# Fitting a nanobody to acylphosphatase

How does a protein grip a surface where charged side chains, loop backbone and greasy groups lie side by side? Covering the greasy groups is rewarding, but every polar group stripped of water needs a new partner. That is the problem posed by this site on acylphosphatase from Bacteria division CPR2.

Target sequence: MVKRLHLLVKGDVRGVFYRHHASKKARDLKLTGRIRNEANGDVSISVEGESDALKDFVDWAWEGSPMAEVADVDTTESEAISEFEDFQII

Starting nanobody, 118 residues: QVQLQESGGGLVQAGGSLRLSCAASGSTSSISLMGWYRQAPGKEREFVAAIKLSGRAGYADSVKGRFTISRDNAKNTVYLQMNSLKPEDTAVYYCAVDILLSPKSAYWGQGTQVTVSS

Computed backbone of the complex, before any changes:
């Protein structure tokens, strides 16, 4: 079943290659979406794909990149709209 | 734009040491994390080590205790001291920086070859 998630990642998560590692993980899981650094220090992610792959991606998001210190991952589910053709860093 | 220049690669026998350097130039004011990744033939590029402006460093499990990363913030230069080298360390080593305001996830150097012979 294809779903859409929005993740808001909190902690020491910007400037630590988080977007790079997230993009690789998403592509390995055949997920599409986008990831962005937020001005307030968070990283936001919109991601679509199979529900099992999304669960694995959320599990990864809690670990983060090697230098990240993830404090929280706020996840919101919505209807998949096939918005993305690949996974993009913005 | 940021330009990265690696140096210090070469051929060394197993058990030997090499020191890699990477200097960043250009629009460097927003550099937060500097680090090293490596890519062996037929494999994907993998994390090796990184260091924050604060001096806090992190390492891949495969290199802990053998490699030491350091940086000179005034020169925007990162160094990788590689000791007790193994043939498995053979790869092209890429310098990388993360820039908070950039739409790119990382900036990469051209790479420097490290070859460890048995």
């Amino acid at each position: 079943m294809v779903k859409r998630l929005h993740l808001l990642v909190k902690g020491d998560v910007r400037g630590v290659f988080y977007r790079h590692h997230a993009s690789k993980k998403a592509r390995d899981l055949k997920l599409t979406g986008r990831i962005r650094n937020e001005a307030n220090g968070d990283v936001s992610i919109s991601v679509e794909g199979e529900s099992d792959a999304l669960k694995d991606f959320v599990d990864w998001a809690w670990e983060g990149s090697p230098m990240a210190e993830v404090a929280d991952v706020d996840t919101t589910e919505s209807e998949a709209i096939s918005e993305f053709e690949d996974f993009q860093i913005i | 734009q940021v330009q990265l220049q690696e140096s210090g690669g070469g051929l060394v026998q197993a058990g030997g040491s090499l020191r890699l350097s990477c200097a960043a130039s250009g629009s460097t004011s927003s550099i937060s994390l500097m680090g090293w990744y490596r890519q062996a033939p037929g494999k994907e590029r993998e994390f090796v080590a990184a260091i924050k402006l604060s001096g806090r460093a992190g390492y891949a499990d495969s290199v802990k205790g053998r490699f030491t990363i350091s940086r000179d913030n005034a020169k925007n230069t990162v160094y990788l001291q590689m000791n007790s080298l193994k043939p498995e360390d053979t790869a092209v080593y890429y310098c990388a920086v993360d820039i908070l305001l950039s739409p790119k996830s990382a900036y990469w150097g051209q790479g420097t070859q490290v070859t460890v012979s048995s």

Every structure and binding change we discuss is a computational prediction, not an experimental observation. Numbering runs sequentially along each chain, without an antibody numbering scheme.

At the outset, the nanobody's CDR3 loop lies along target Arg14 to His20, while CDR1 and CDR2 meet around target Met67. Each candidate is compared with the template, our best design so far. Changes always refer to nanobody residues.

## 1. Along CDR3

We begin with Val97Asp, Leu100Gln and Ser105Phe, and the modelled interaction gets much weaker. No reliable pose emerges, so we can only reason from the old contacts. Val97 grazes target Phe17, Leu100 rests on target Arg14, and Ser105 sits against target Arg19, His20 and Ile89. A ring may overfill that last space, or the new charge may disturb the loop.

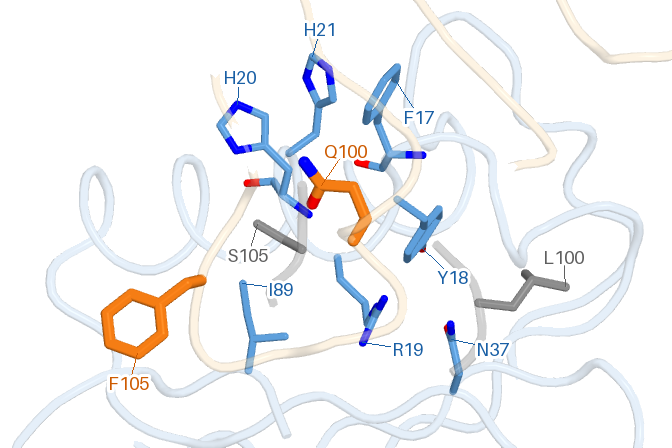
Leu100Gln and Ser105Phe are overlaid on the earlier pose near target Arg19, His20, Asn37 and Ile89, with old side chains gray, new ones orange and target residues blue. In every panel, a dashed line is a polar contact in that particular model; the text counts only contacts that most of the models share.

## 2. The middle of CDR3

With Leu100Thr and Pro103Ile, the modelled interaction gets stronger. Thr100 keeps leucine's packing on target Arg14 and its backbone hydrogen bond to target Asn37, and adds a hydrogen bond to Arg14. Where proline only skimmed the target, Ile103 settles against its Ile90, a natural hydrophobic pairing. Either change could be responsible, and both enter the template.

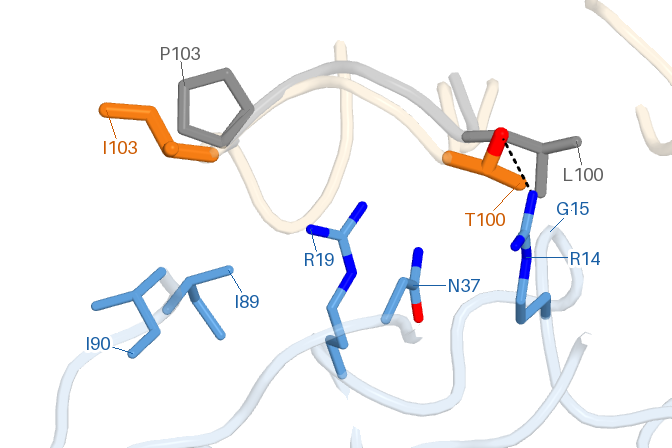
Leu100Thr and Pro103Ile appear with target Arg14, Asn37 and Ile90.

## 3. Positions 58 and 106

Gly58Arg with Ala106Tyr makes the modelled interaction far weaker, and its geometry is uncertain. In the template, Gly58 of CDR2 brushes target Met67, and Ala106 packs against target Phe17. Both replacements are much larger, so crowding is plausible.

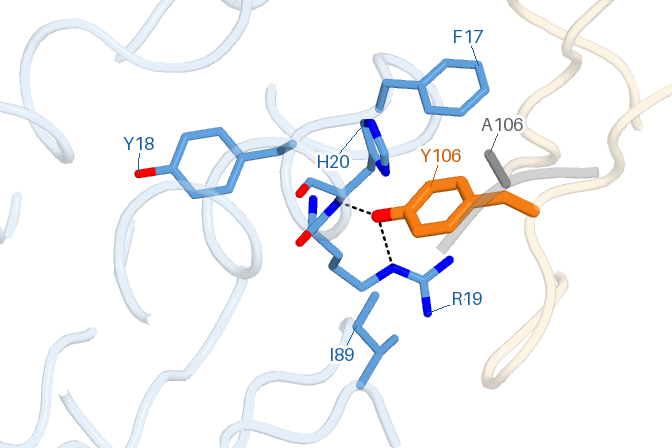
Ala106Tyr is shown near target Phe17, Arg19 and His20.

## 4. Positions 58, 97 and 99

Next come Gly58Asp, Val97Ile and Ile99Ala, which weaken the modelled interaction. Ile97 remains marginal beside target Phe17, and Ala99 preserves the backbone bond to target Arg19. Asp58 now presses on target Met67, whose side chain offers a carboxylate little compensation for lost water. That mismatch may contribute, as may the loss of Thr100's hydrogen bond to target Arg14.

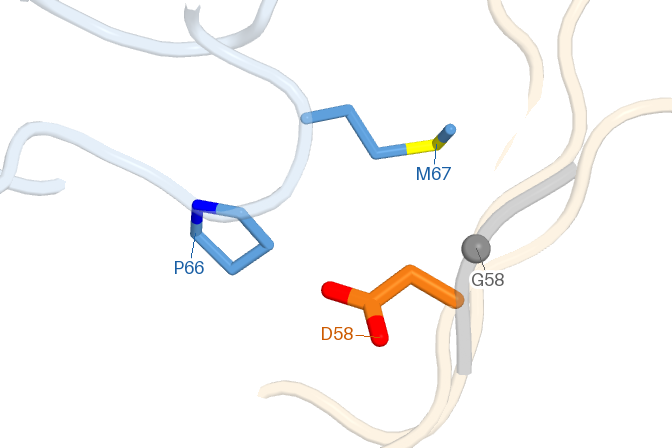
Gly58Asp sits beside target Pro66 and Met67.

## 5. Positions 57, 97 and 98

The modelled interaction weakens sharply with Ala57Tyr, Val97Met and Asp98Lys, leaving no trustworthy pose. Ala57 and Val97 hardly touch the target, but look at Asp98. It packs on target Gly15 and Phe17, hydrogen-bonds to the backbone of Val16 and Phe17, and forms a salt bridge with Arg19. Lysine would bring a positive charge to a site apparently arranged for a negative one.

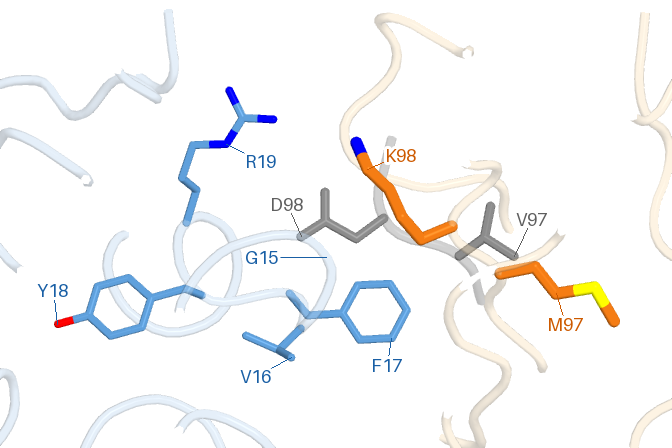
Asp98Lys and Val97Met are drawn with target Gly15 through Arg19.

## 6. Neighbours in CDR3

Combining Asp98Tyr and Ile99Glu also gives a much weaker modelled interaction. Without a dependable structure, we can only infer why. Tyrosine cannot reproduce the aspartate's salt bridge with target Arg19. Position 99 meets that arginine through its backbone, and a carboxylate placed there does not rescue the candidate.

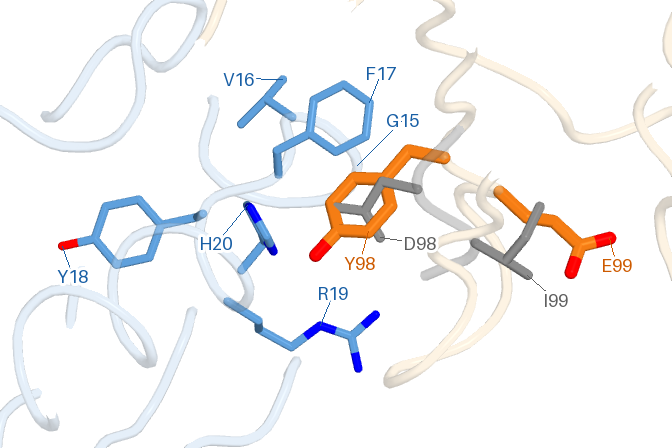
Asp98Tyr and Ile99Glu are superimposed on the earlier pose beside target Val16, Phe17 and Arg19.

## 7. One change per loop

Leu33Arg, Arg56Ile and Ile99Val together weaken the modelled interaction greatly, and the placement becomes unreliable. Leu33 of CDR1 normally nestles among target Val16, Phe17 and Met67, an unwelcoming setting for a charge. Isoleucine at 56 also cannot make the salt bridge to target Glu69 seen at the start. The change at 99 looks milder, though we cannot separate them.

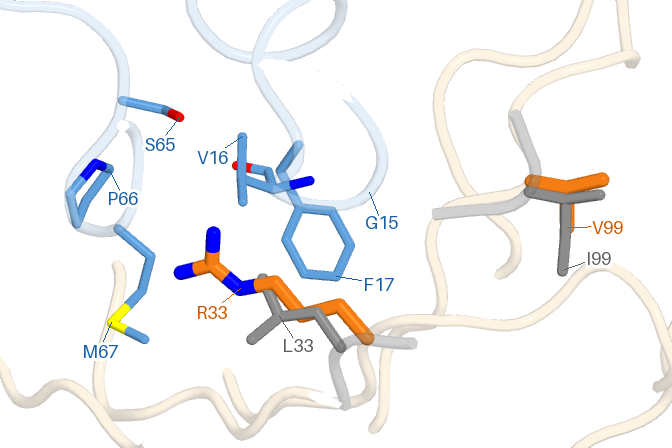
Leu33Arg and Ile99Val appear with target Val16, Phe17 and Met67.

## 8. Both ends of CDR2

For Ala50Leu and Gly58Lys, the modelled interaction is weaker. Both positions previously just grazed target Met67. Now Leu50 packs on target Phe17, Pro66 and Met67, while Lys58 lies against the latter two and hydrogen-bonds to Pro66's backbone. Elsewhere, Tyr37 loses its packing on target His21, and Thr100 its hydrogen bond to target Arg14. Added bulk may therefore shift the fit across the interface.

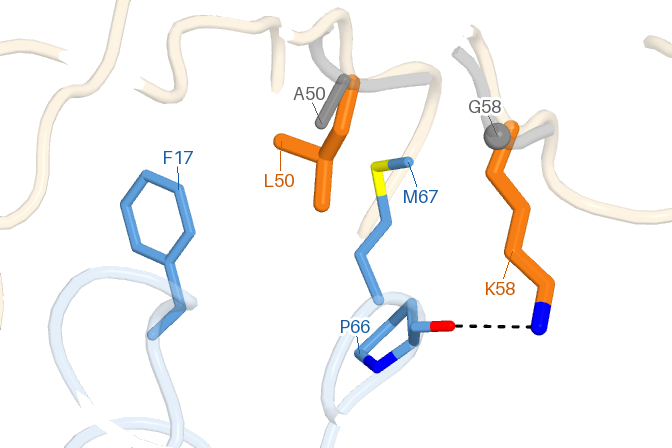
Ala50Leu and Gly58Lys are shown with target Phe17, Pro66 and Met67.

## 9. Positions 52, 58 and 98

Lys52Ala, Gly58Tyr and Asp98Ala leave the modelled interaction far weaker. Position 52 gives up its salt bridge with target Asp12 and its packing on Met67. Ala98 still touches target Gly15 and Phe17, but the hydrogen bonds and salt bridge vanish, and neighbouring CDR3 contacts with Arg14 and Arg19 suffer. Tyr58 gains packing on target Met67, and some contacts appear elsewhere, apparently too little to replace the polar network.

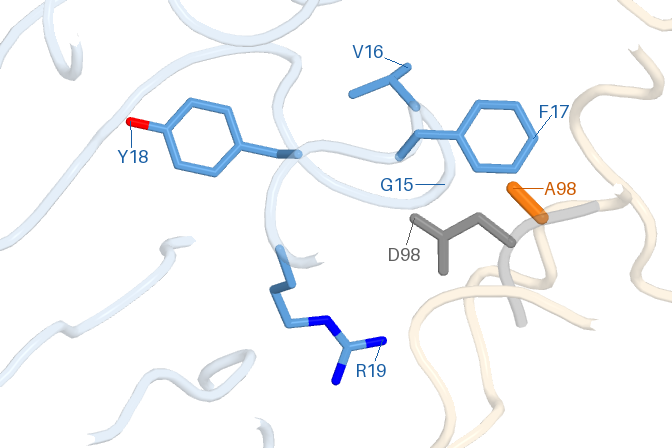
Asp98Ala is drawn against target Gly15 through Arg19.

## 10. Two tyrosines

When Asp98Tyr accompanies Ile103Tyr, the modelled interaction gets much weaker. No convincing pose forms. The second ring might disturb the packing on target Ile90, but the simpler suspect is the change shared with candidate 6, which removes the carboxylate facing target Arg19.

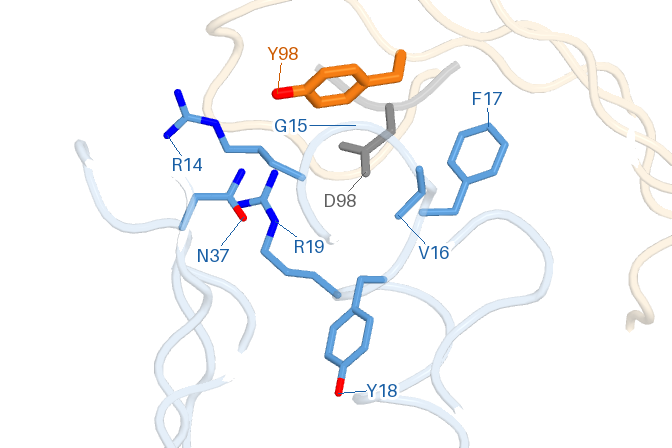
Asp98Tyr is shown among target Val16, Phe17 and Arg19.

## 11. Positions 33, 96 and 98

A far weaker modelled interaction follows Leu33Arg, Ala96Pro and Asp98Glu, again with uncertain geometry. Glutamate keeps the charge, though its extra carbon may misalign the bonds to the target backbone. We cannot settle that here, because arginine again enters the hydrophobic patch, and proline could distort the strand where Ala96 meets target Phe17.

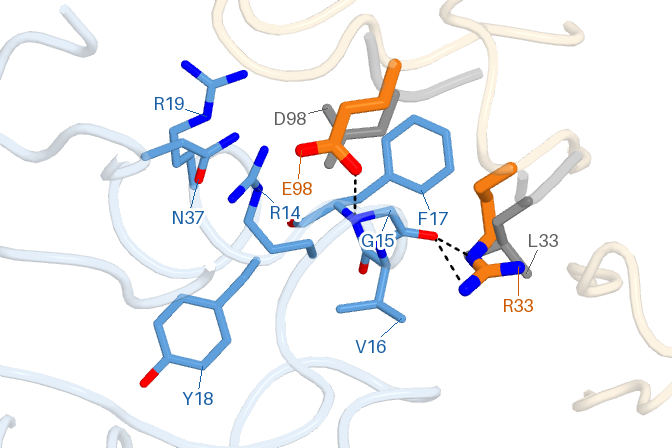
Asp98Glu and Leu33Arg appear with target Gly15, Val16, Phe17 and Arg19.

## 12. Neighbours in CDR1

Ser32Asn and Leu33Ile strengthen the modelled interaction. Ile33 retains leucine's contacts with target Val16, Phe17 and Met67 and adds Gly15, suggesting that branching nearer the backbone suits this patch. Asn32 just reaches Gly15, where serine has no steady contact in the template. Meanwhile, Lys52 gains a salt bridge with target Glu69 and a hydrogen bond to Met67's backbone. Thr100 loses its hydrogen bond to target Arg14, so that bond seems dispensable. We carry both changes forward.

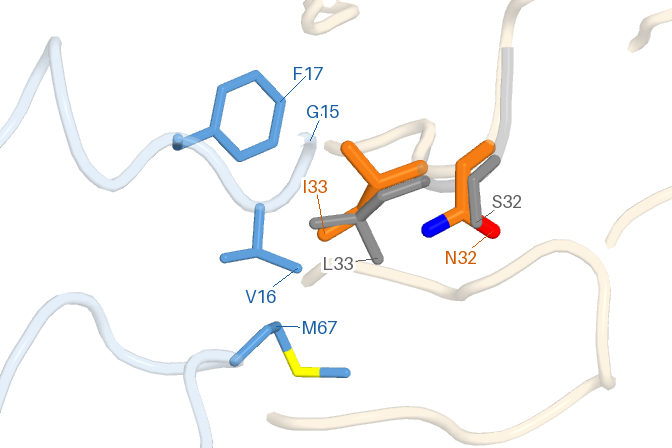
Leu33Ile and Ser32Asn are drawn with target Gly15, Val16, Phe17 and Met67.

## 13. Positions 29, 105 and 106

With Ser29Phe, Ser105Ala and Ala106Val, the modelled interaction grows stronger. Ala105 keeps serine's packing on target His20 and Ile89 and also meets Arg19. Val106 extends alanine's contact from target Phe17 to His20, and Asn32 now hydrogen-bonds to the backbone of target Gly15. Small hydrophobic groups seem to fit well here, unlike the rings tried earlier. Position 29 has no steady contact before or after, so its contribution is unexplained. All three join the template.

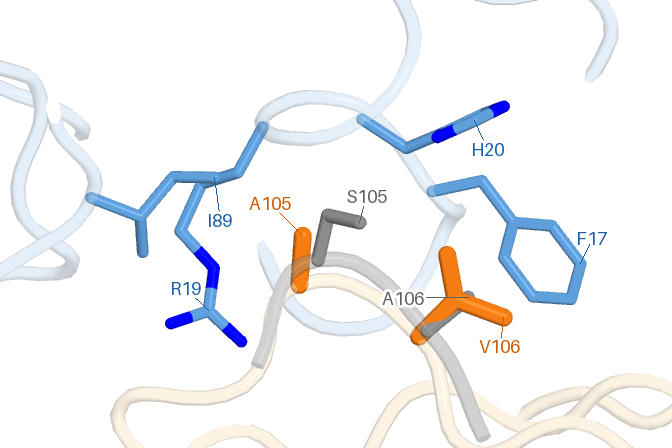
Ser105Ala and Ala106Val are shown with target Phe17, Arg19, His20 and Ile89.

## 14. Positions 98 and 100

Asp98His plus Thr100Arg weakens the modelled interaction severely, and no credible pose remains. Histidine lacks the negative charge that pairs with target Arg19, while the new arginine goes where threonine packs on target Arg14. Lost attraction and added repulsion could both matter.

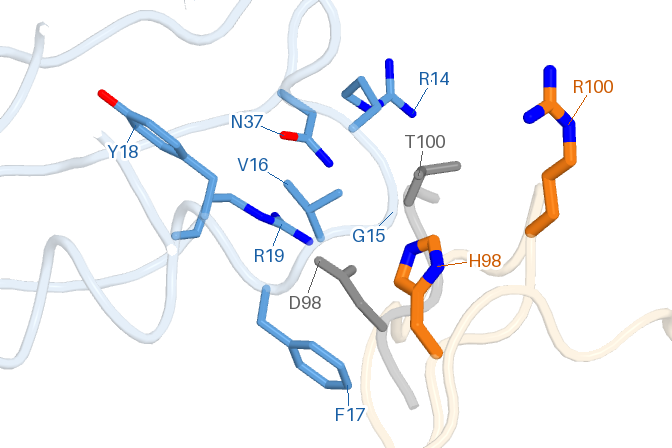
Asp98His and Thr100Arg appear near target Arg14, Phe17 and Arg19.

## 15. Positions 50, 99 and 100

Ala50Leu, Ile99Leu and Thr100Ser look conservative, yet the modelled interaction gets much weaker. Ser100 keeps threonine's contacts, but Leu99 loses the backbone bond to target Arg19. Leu50 again spreads from target Met67 onto Phe17 and Pro66. Asn32 loses its bond to target Gly15, and Lys52 its links to Glu69 and Met67's backbone. As in candidate 8, leucine at 50 may be displacing other contacts.

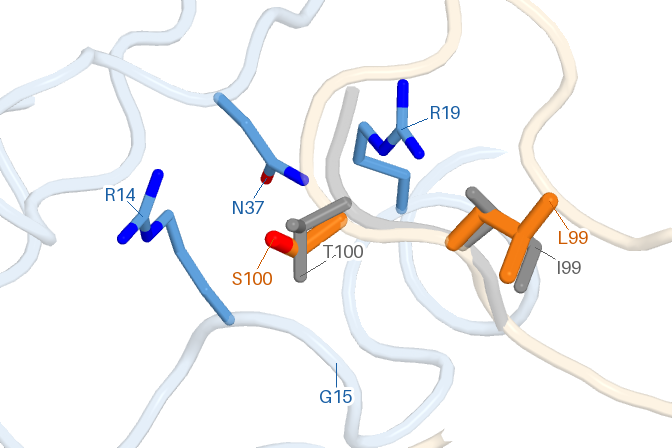
Thr100Ser and Ile99Leu are drawn with target Arg14, Arg19 and Asn37.

## 16. Two glycines

The changes Gly35Leu and Gly58Asn produce a far weaker modelled interaction, with no dependable placement. These glycines lie at the fringes of target Phe17 and Met67, respectively. Their lack of side chains may be what lets the surfaces approach.

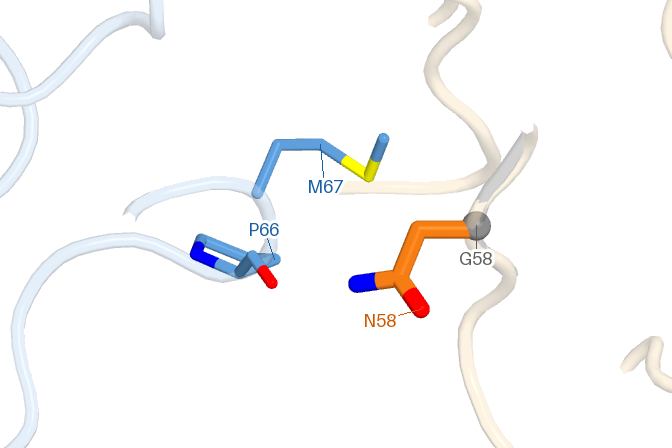
Gly58Asn is overlaid on the earlier pose beside target Pro66 and Met67.

## 17. Positions 100 and 104

After Thr100Ala and Lys104Glu, the modelled interaction is essentially unchanged. Ala100 still packs on target Arg14 and bonds to Asn37, and Glu104 keeps the bond to target Arg19. Both hydrogen bonds use the nanobody's backbone, which may explain why even a charge reversal is tolerated. Ile33 slips off target Gly15, and we keep the existing template.

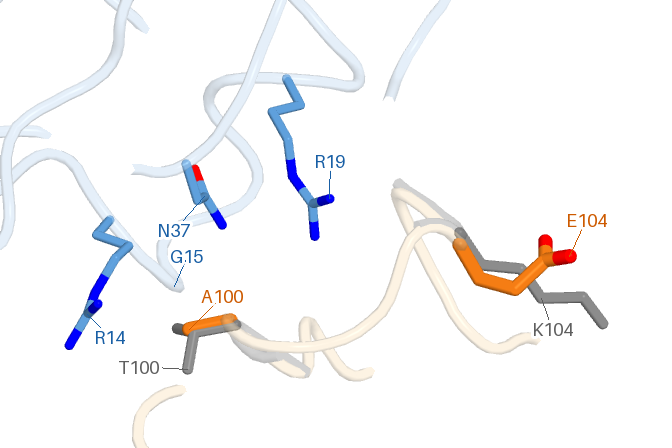
Thr100Ala and Lys104Glu appear with target Arg14, Arg19 and Asn37.

## 18. Positions 32, 52 and 96

The modelled interaction becomes much weaker with Asn32Gln, Lys52His and Ala96Arg. The pose is unreliable, but each change suggests a hazard. Glutamine may overshoot the backbone of target Gly15. Histidine lacks lysine's reach and dependable charge for bridging target Asp12 and Glu69. Arginine brings bulk and charge where alanine meets target Phe17.

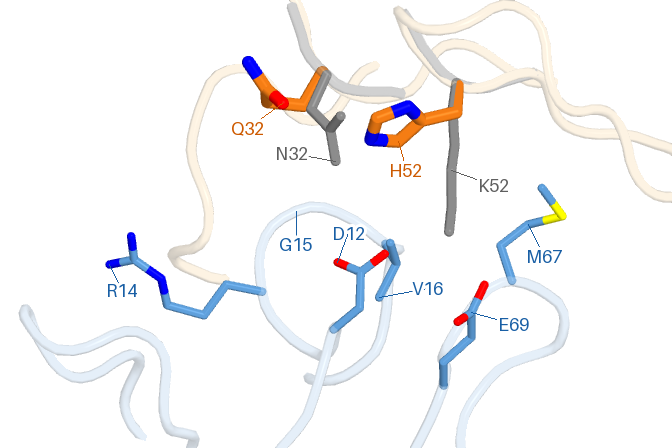
Lys52His and Asn32Gln are superimposed on the earlier pose near target Asp12, Gly15, Met67 and Glu69.

## 19. Positions 56, 58 and 100

Arg56Tyr, Gly58Ile and Thr100Ala give a weaker modelled interaction. Both CDR2 positions go from glancing contacts to packing on target Met67, with Ile58 also reaching Pro66. However, Asn32 and Ile33 lose their contacts with target Gly15, and Lys52 its bond to Met67's backbone. Ala100 keeps threonine's contacts and was tolerated in candidate 17, so suspicion falls on the CDR2 changes.

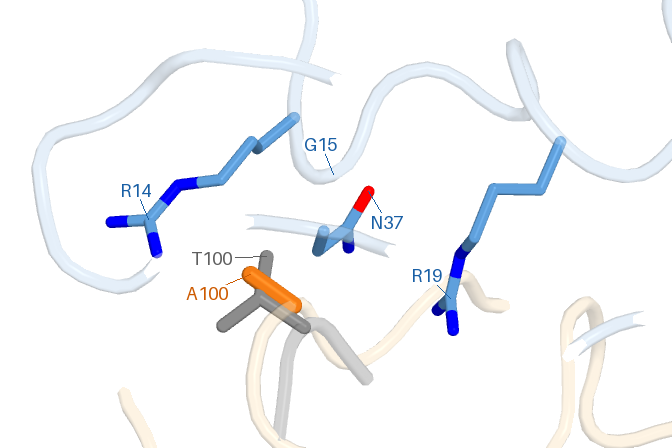
Thr100Ala is shown with target Arg14 and Asn37.

## What this target asks of a binder

Candidate 13 is the best overall, with a confidently predicted interface and a modelled interaction far stronger than the starting design's. It carries Ser29Phe, Ser32Asn, Leu33Ile, Leu100Thr, Pro103Ile, Ser105Ala and Ala106Val.

Final sequence: QVQLQESGGGLVQAGGSLRLSCAASGSTFSINIMGWYRQAPGKEREFVAAIKLSGRAGYADSVKGRFTISRDNAKNTVYLQMNSLKPEDTAVYYCAVDITLSIKAVYWGQGTQVTVSS

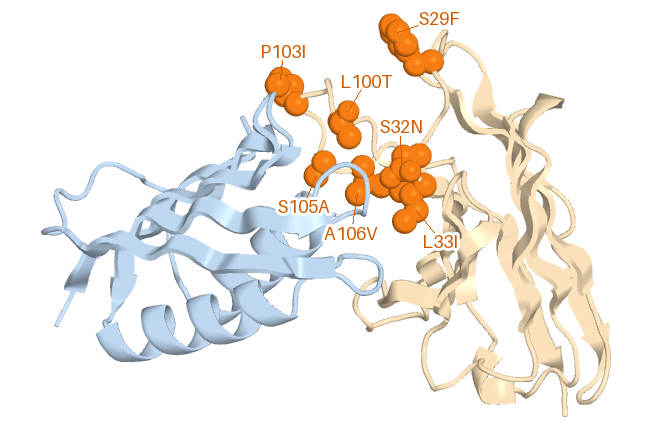
The final complex shows the target in pale blue and the nanobody in pale orange, with side chains that differ from the start as orange spheres.

The predictions favor two charged anchors: Asp98 against the target's loop backbone and Arg19, and Lys52 between its Asp12 and Glu69. Every candidate replacing either has a much weaker modelled interaction, although none changes them alone. The backbone at nanobody positions 99, 102 and 104 also holds target Arg19, while position 100 accommodates threonine or alanine.

Around these, the predictions favor compact hydrophobic groups: Ile33, Ala96 and Val106 around target Phe17, Ala105 against target Ile89, and Ile103 against target Ile90. Asn32 supplies a hydrogen bond to target Gly15. In the framework, never varied here, Tyr37, Phe47 and Trp108 cover target Phe17, His20, His21 and Pro66, and Glu44 pairs with target Lys24.

Finally, the predictions argue against charge at 33 or 96, rings at 105 or 106, and enlarging Gly35, Ala50 or Gly58, though all these lessons come from combined changes. Extra packing near target Met67 appears unhelpful when it costs the hydrogen bonds and salt bridges already in place.